The target was the flagellar protein FlgN from a Planctomycetota bacterium.

Target sequence: MKSERSLINHLEVCVEEDLASQRRLVQLIAQQEAAIVDNDTGALSAATEALEAELRQAPTRSGNRERVLRGLARAWRIHRDSITLASAAERAAEGGERISELRQDLRGATAEVARATRRLAALATMHRNVVREVIDALLGDETSSPVLSAGTLVNAEA

Starting minibinder: MKLAKKLEKAYKKPDENIKKISAAIDKLIKFIEDGDKEIDDEDDDDDEDEVEEIIKRLAKLFRR

Structure prediction before any mutation:
Amino acid sequence: MKSERSLINHLEVCVEEDLASQRRLVQLIAQQEAAIVDNDTGALSAATEALEAELRQAPTRSGNRERVLRGLARAWRIHRDSITLASAAERAAEGGERISELRQDLRGATAEVARATRRLAALATMHRNVVREVIDALLGDETSSPVLSAGTLVNAEA
Amino acid sequence: MKLAKKLEKAYKKPDENIKKISAAIDKLIKFIEDGDKEIDDEDDDDDEDEVEEIIKRLAKLFRR
């Protein structure tokens, strides 16, 4: 049998774990970006696998948080569809201020993940487009001059 | 013609890595969308508008 305080403490732990996970995602995205810039295929693959592994844990973390929130809804005799982190922070007799802080931190972390994901997608698209353009330019210049194509490829910068 | 195939093969590996990262980005977009709903605060919030705008732009850029 769990008290409101025990459930609030558990909720704090769940949100802290979510926050730590999202901060790791930002770091992993930064590693992917660096790997793209450095053209480091091994680093890119490793960072991508780590990112996917982290994302596979998200449903479990969400489920744990939802179970705690539903426990609070029962304790407060409110409909389970009415409970959120915000409403739990408002209703808690103790610990609501900490939950509110964590909620704000989590919102900030989610915005960071979203911004990092946008940058990664733009970088990946631009990298692919540059590679394609370099190939197209080399094929367009390499009509009948074997010597030029061999020398030019060594010094090409996109 | 034959050089073009050689060059395409040389760049095939980077293209496959970008395809893998595209799948990861799709999973990230879904994660962001699901998280935004759970943190939802119907009160006015500029951060929420920023996240929704980012998700919208990602969908246009990446998910055609």

All structures and effects described here were computed, and none was measured in an experiment.

The first trial introduced A4F, K12D, D41L and F62I into the binder, and this form was predicted to perform worse than the starting design. Binder Ala4 had touched target Leu139, Phe62 had rested on target Ala121, and Asp41 had formed a salt bridge with target Arg103, which leucine cannot do. The variant could not be placed reliably, leaving the cause unresolved.

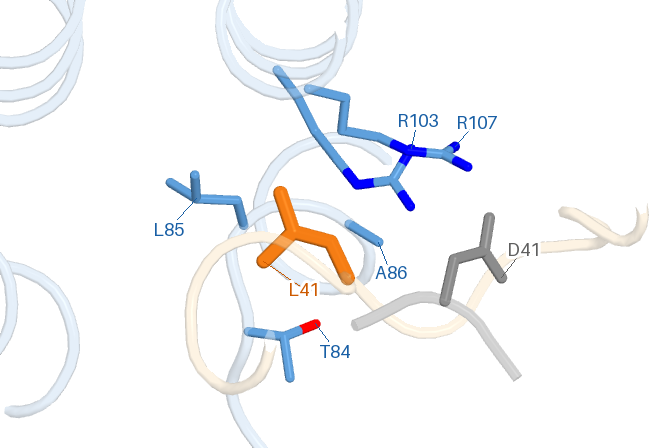
D41L, overlaid on the earlier pose near target Arg103 and Arg107, with the old side chain gray, the new one orange and target residues blue. The close-ups each come from a single predicted structure, whose polar contacts are dashed; the text goes by what most predictions agree on, which may be fewer bonds.

N17M with D47H gave what was probably a better binder, and it became the incumbent. Met17, on the binder's first helix, gave up a hydrogen bond to target Thr41 but still lay against target Leu44, a suitably nonpolar partner. His47, on the second helix, packed against target Arg107, which the aspartate had only grazed. Either substitution could have been responsible.

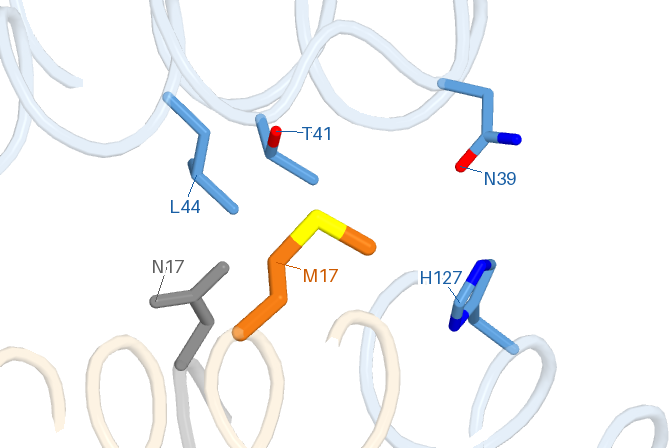
N17M beside target Thr41, Leu44 and His127.

The L7E, A23I, I32M and G35I variant showed better predicted binding and took over as incumbent. Binder positions 7 and 23 kept much the same contacts. Met32 retained target Val113 and Ala114 and also reached Thr117, while Ile35 met target Asp18 and Leu106 where glycine had offered no side chain. Fuller packing along the first helix plausibly outweighed the salt bridges lost elsewhere.

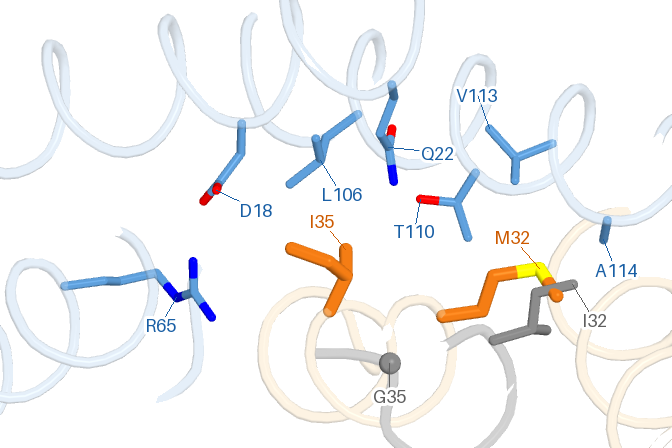
I32M and G35I among target Asp18, Leu106, Val113 and Ala114.

With V51I and R57Q, the modelled association seemed to improve, and both were carried forward. On the binder's second helix, the larger Ile51 added target Thr110 to its contact with Ala111. Gln57 formed a hydrogen bond to target Arg118, where arginine had made no lasting contact. A neutral acceptor likely suited that positive neighbor better than another positive charge.

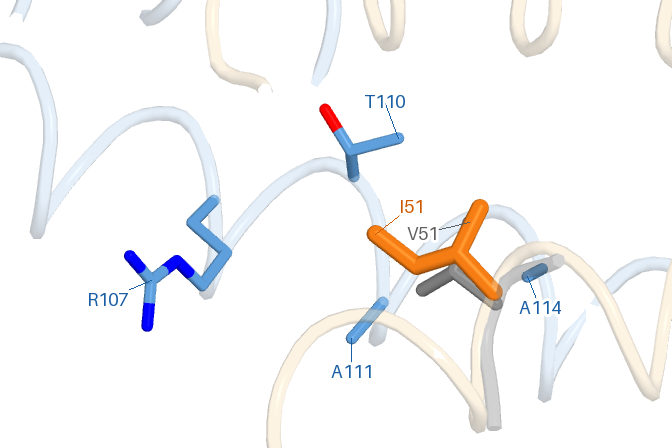
V51I near target Thr110 and Ala111.

Once M32I and F62I were introduced, the predicted interaction persisted essentially unaltered, so the incumbent stayed. Binder Ile32 lost target Thr110 but kept Val113 and Ala114, and Ile62 left target Ala121. Binder Tyr11 also lost its hydrogen bond to target Asp136. These contacts were apparently dispensable, or offset by gains such as a salt bridge from binder Glu38 to target Arg65.

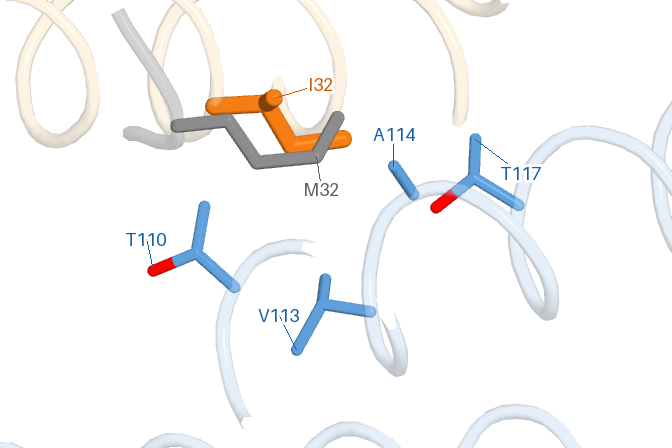
M32I facing target Thr110, Val113, Ala114 and Thr117.

The form carrying D15I and I54D was predicted to perform far worse than the incumbent. Binder Ile15 traded salt bridges with target Arg128 and Arg132 for contact with Val131. Asp54 paired with target Arg118 but gave up the isoleucine's packing against Ala114, Arg115 and Arg118. Arginine has a greasy stem as well as a charged tip, and covering those stems may have mattered more than the new ion pair.

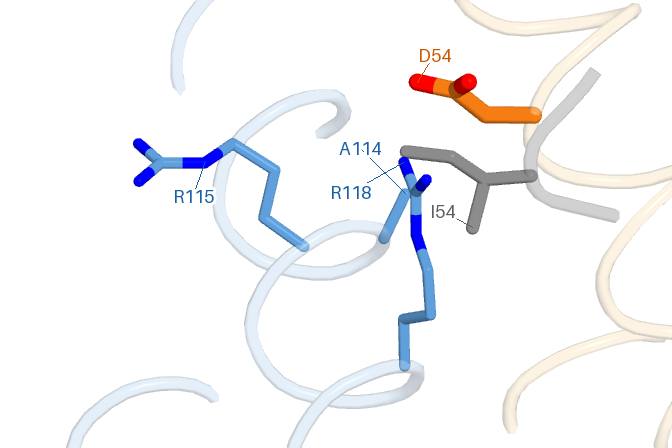
I54D beside target Ala114, Arg115 and Arg118.

K6E, I25L, I35L and E38S together made what was probably a much poorer binder. Binder position 6 stayed off the interface, Leu25 exchanged target Ala121 for Leu120, and Leu35 added target Gln22. Ser38 formed a hydrogen bond to target Arg65 but lost the salt bridge to Arg80. The missing charge may have hurt, although these modest changes did not clearly explain so large a drop.

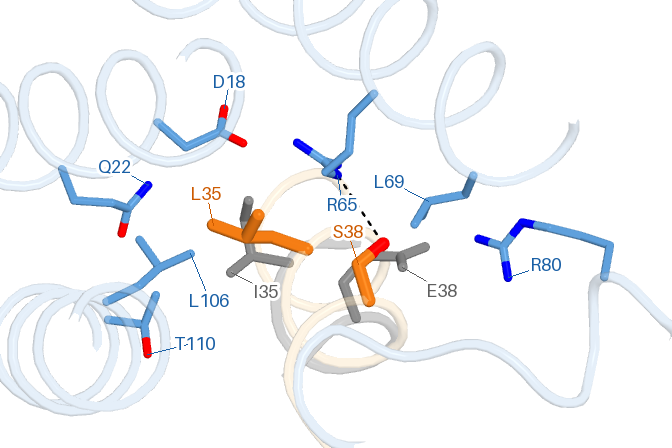
E38S and I35L near target Gln22, Arg65, Arg80 and Leu106.

The K6F, I18G, M32Y and I39E variant showed far poorer predicted binding. No dependable pose emerged, so only the old contacts offered clues. Binder Ile18 had packed against target Ala124 and Arg128, Met32 against Thr110, Val113 and Ala114, and Ile39 against Arg103, Leu106 and Arg107. Removing one side chain, enlarging another and charging a third could each have disrupted the fit.

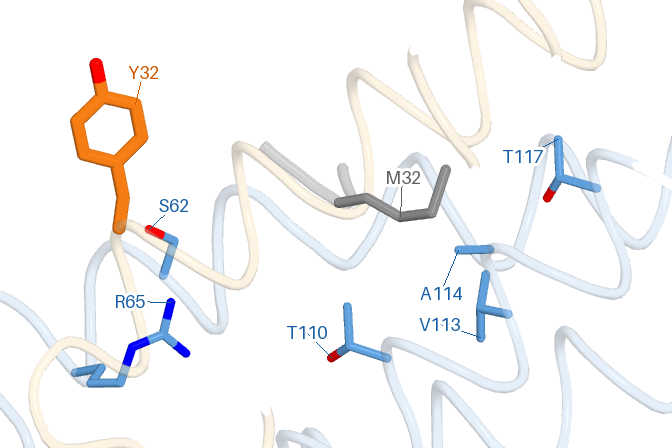
M32Y, overlaid on the earlier pose near target Thr110, Val113 and Ala114.

With I25P, L28I, D41P and F62L, the modelled association seemed to deteriorate sharply, and the binder's position was uncertain. Binder Leu28 had nestled among target Leu25, Ile29, Leu51, Leu55 and Thr117, with Ile25 nearby on target Thr117 and Ala121. Proline lacks the backbone hydrogen that a helix needs, so I25P was a plausible, unproven culprit.

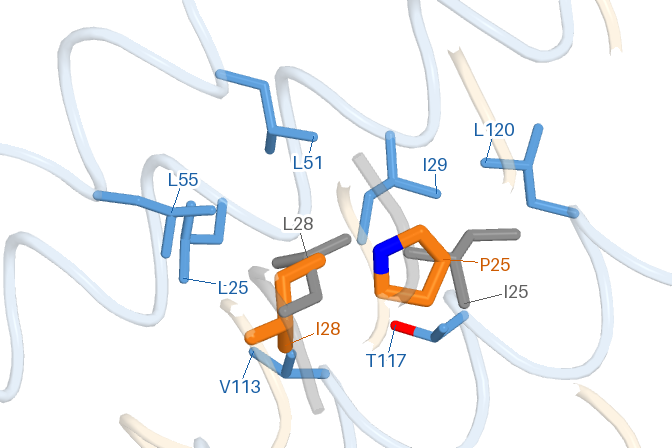
L28I and I25P near target Leu25, Ile29, Leu55 and Thr117.

Once E50D and I54D were introduced, the predicted interaction weakened. The shorter binder Asp50 lost the salt bridge to target Arg115, and Asp54 only brushed target Ala114 and Arg118. This second setback involving Asp54 supported a preference for nonpolar bulk there, though neither trial isolated it.

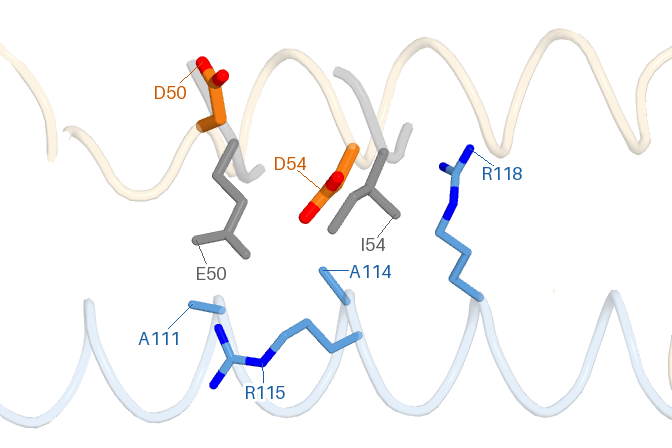
I54D and E50D opposite target Ala114, Arg115 and Arg118.

The form with D15G, L28E, E38L and E48W was expected to perform far worse than the incumbent. The pose shifted, and the binder lost salt bridges from position 15 to target Arg128 and Arg132, from 38 to Arg80, and from 48 to Arg107. Glu28 formed a hydrogen bond to target Thr117 but left Leu25, Ile29 and Leu51, as might be expected of a charge in an oily pocket. New packing from binder Trp48 onto target Thr110 and Ala114 evidently did not compensate.

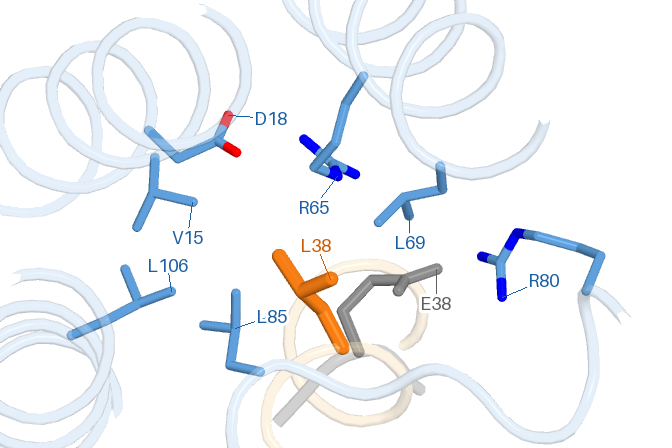
E38L among target Arg65, Leu69, Arg80 and Leu85.

E7D with I25W probably made a much weaker binder. Binder Asp7 lost target Leu139, and Trp25 touched target Leu120 in place of Thr117 and Ala121. The bulky ring may have displaced the helix, since binder Asp15 also lost its salt bridge to target Arg132.

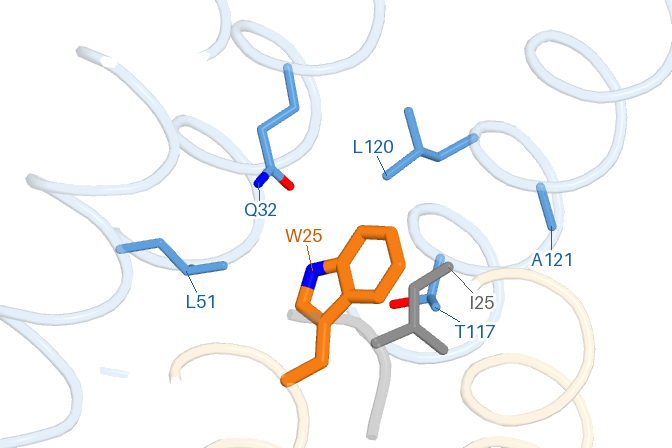
I25W near target Thr117, Leu120 and Ala121.

The K13R, A24D, L28F and I39V variant showed much poorer predicted binding. Its placement was unreliable, so any explanation was tentative. Binder Ala24 had sat close to target Leu51, Glu52 and Leu55, an unwelcoming site for a negative charge, and Phe28 may have been too large for the pocket that held leucine.

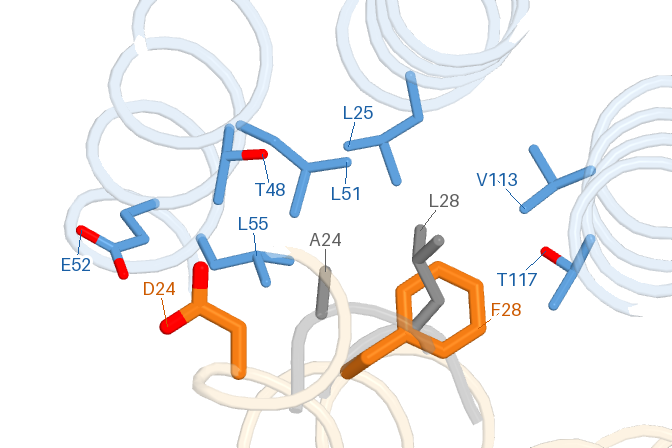
L28F and A24D near target Leu51, Glu52 and Leu55.

With E7R, Y11K, I25S and F31M, the modelled association seemed to decline. Binder Arg7 and Lys11 gained salt bridges to target Glu142 and Asp136, respectively, although Lys11 also sat near the positive target Arg132. Ser25 scarcely reached target Thr117, and Met31 lost the phenylalanine's contacts with target Leu25 and Ala58. Peripheral ion pairs seemingly could not replace central packing.

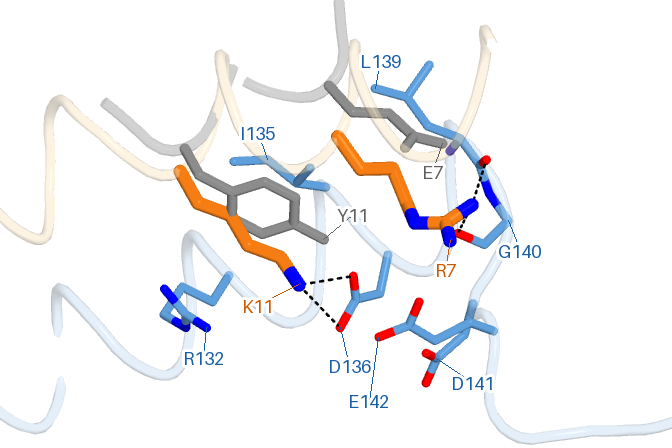
Y11K and E7R near target Arg132, Asp136 and Glu142.

Once K2I, E7P, E38D and L61I were introduced, the predicted interaction strengthened, giving a new incumbent. Binder Ile2, Pro7 and Ile61 made little or no contact. Asp38, at the end of the first helix, formed salt bridges with both target Arg65 and Arg80, whereas glutamate had bridged only to Arg80. It also touched target Leu69 and kept the backbone hydrogen bond to Leu85. The shorter acid was the likeliest contributor, and the gain came despite lost salt bridges to target Arg103 and Arg107.

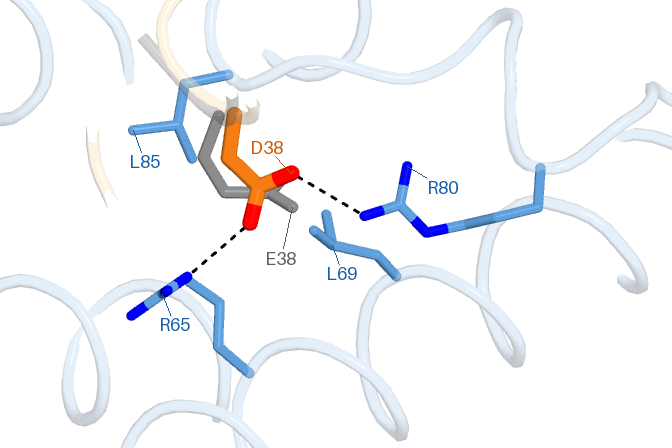
E38D among target Arg65, Leu69, Arg80 and Leu85.

The form bearing Y11Q, D44S, E48Y and Q57E was predicted to perform worse than the incumbent. Binder Gln11 kept target Ile135 but lost Arg132 and Asp136, and nearby binder Asp15 lost both its salt bridges. Loosening at this end perhaps outweighed binder Tyr48 packing against target Arg107 and Glu57 pairing with target Arg118.

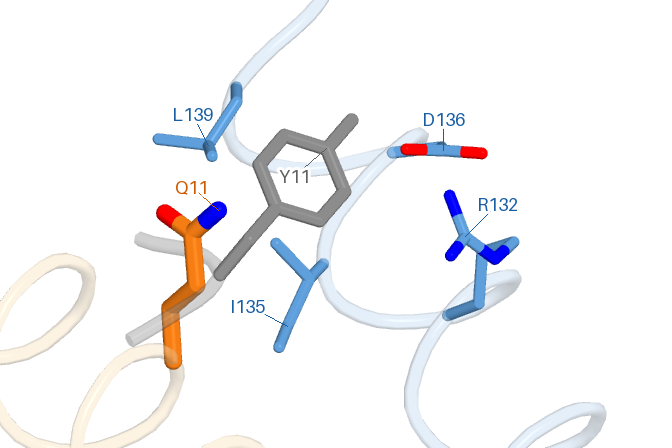
Y11Q beside target Arg132, Ile135 and Asp136.

L28F, D41S, D44R and E48D yielded what was probably a far worse binder. Binder Ser41 and Arg44 contributed little contact, and Asp48 gained a salt bridge to target Arg107. Phe28, however, left target Leu25, Ile29, Leu51 and Leu55, lying instead against Val113, Ala114 and Thr117. This suggested that the pocket could not accommodate the ring.

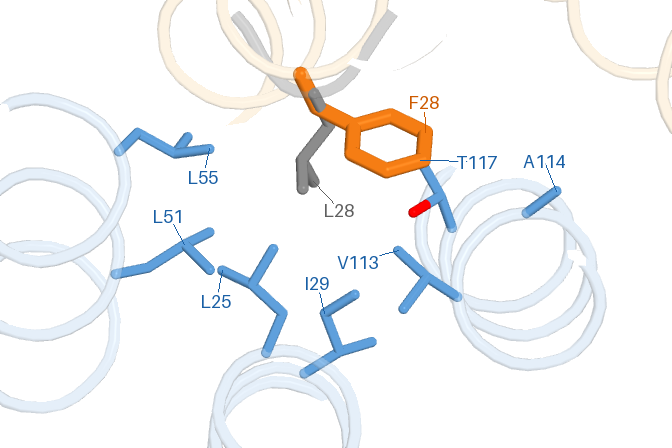
L28F among target Leu25, Ile29, Leu55, Val113 and Thr117.

The best design overall came from the fifteenth trial and was predicted to bind far better than the starting one. It carried K2I, L7P, N17M, A23I, I32M, G35I, E38D, D47H, V51I, R57Q and L61I.

Final minibinder: MILAKKPEKAYKKPDEMIKKISIAIDKLIKFMEDIDKDIDDEDDDDHEDEIEEIIKQLAKIFRR

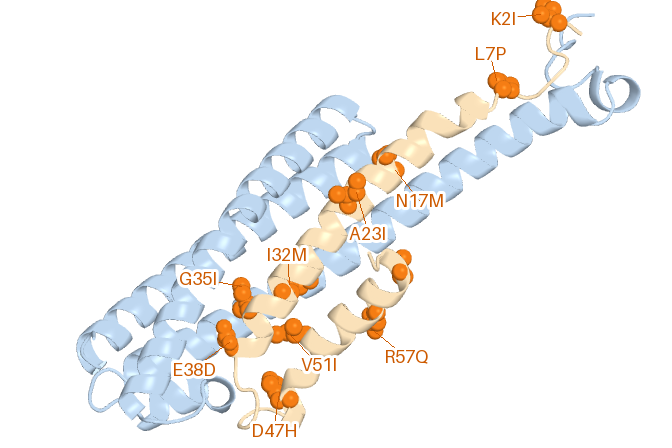
The final complex, with the target pale blue, the binder pale orange and side chains that differ from the start as orange spheres.

Although substitutions were always tried in groups, the predictions favored a consistent nonpolar face on the binder's first helix. At its center were Leu28, in the pocket of target Leu25, Ile29, Leu51 and Leu55, and Ile25, against target Thr117, Leu120 and Ala121. Binder Met17, Ile18, Ile21, Phe31, Ile35 and Ile39 extended this face, with methionine or isoleucine at 32. On the second helix, the predictions favored isoleucines at 51 and 54, covering target Thr110, Ala111, Ala114 and the neighboring arginine stems.

Around that core, the favored polar groups mostly faced target arginines: binder Asp15 with Arg128 and Arg132, Asp38 with Arg65 and Arg80, Glu50 with Arg115, and Gln57 with Arg118. Binder Tyr11 covered target Ile135 and reached Asp136. The predictions argued against aromatic rings at binder positions 25 and 28, proline or serine at 25, acids at 24, 28 or 54, and giving up central packing for salt bridges at the edge.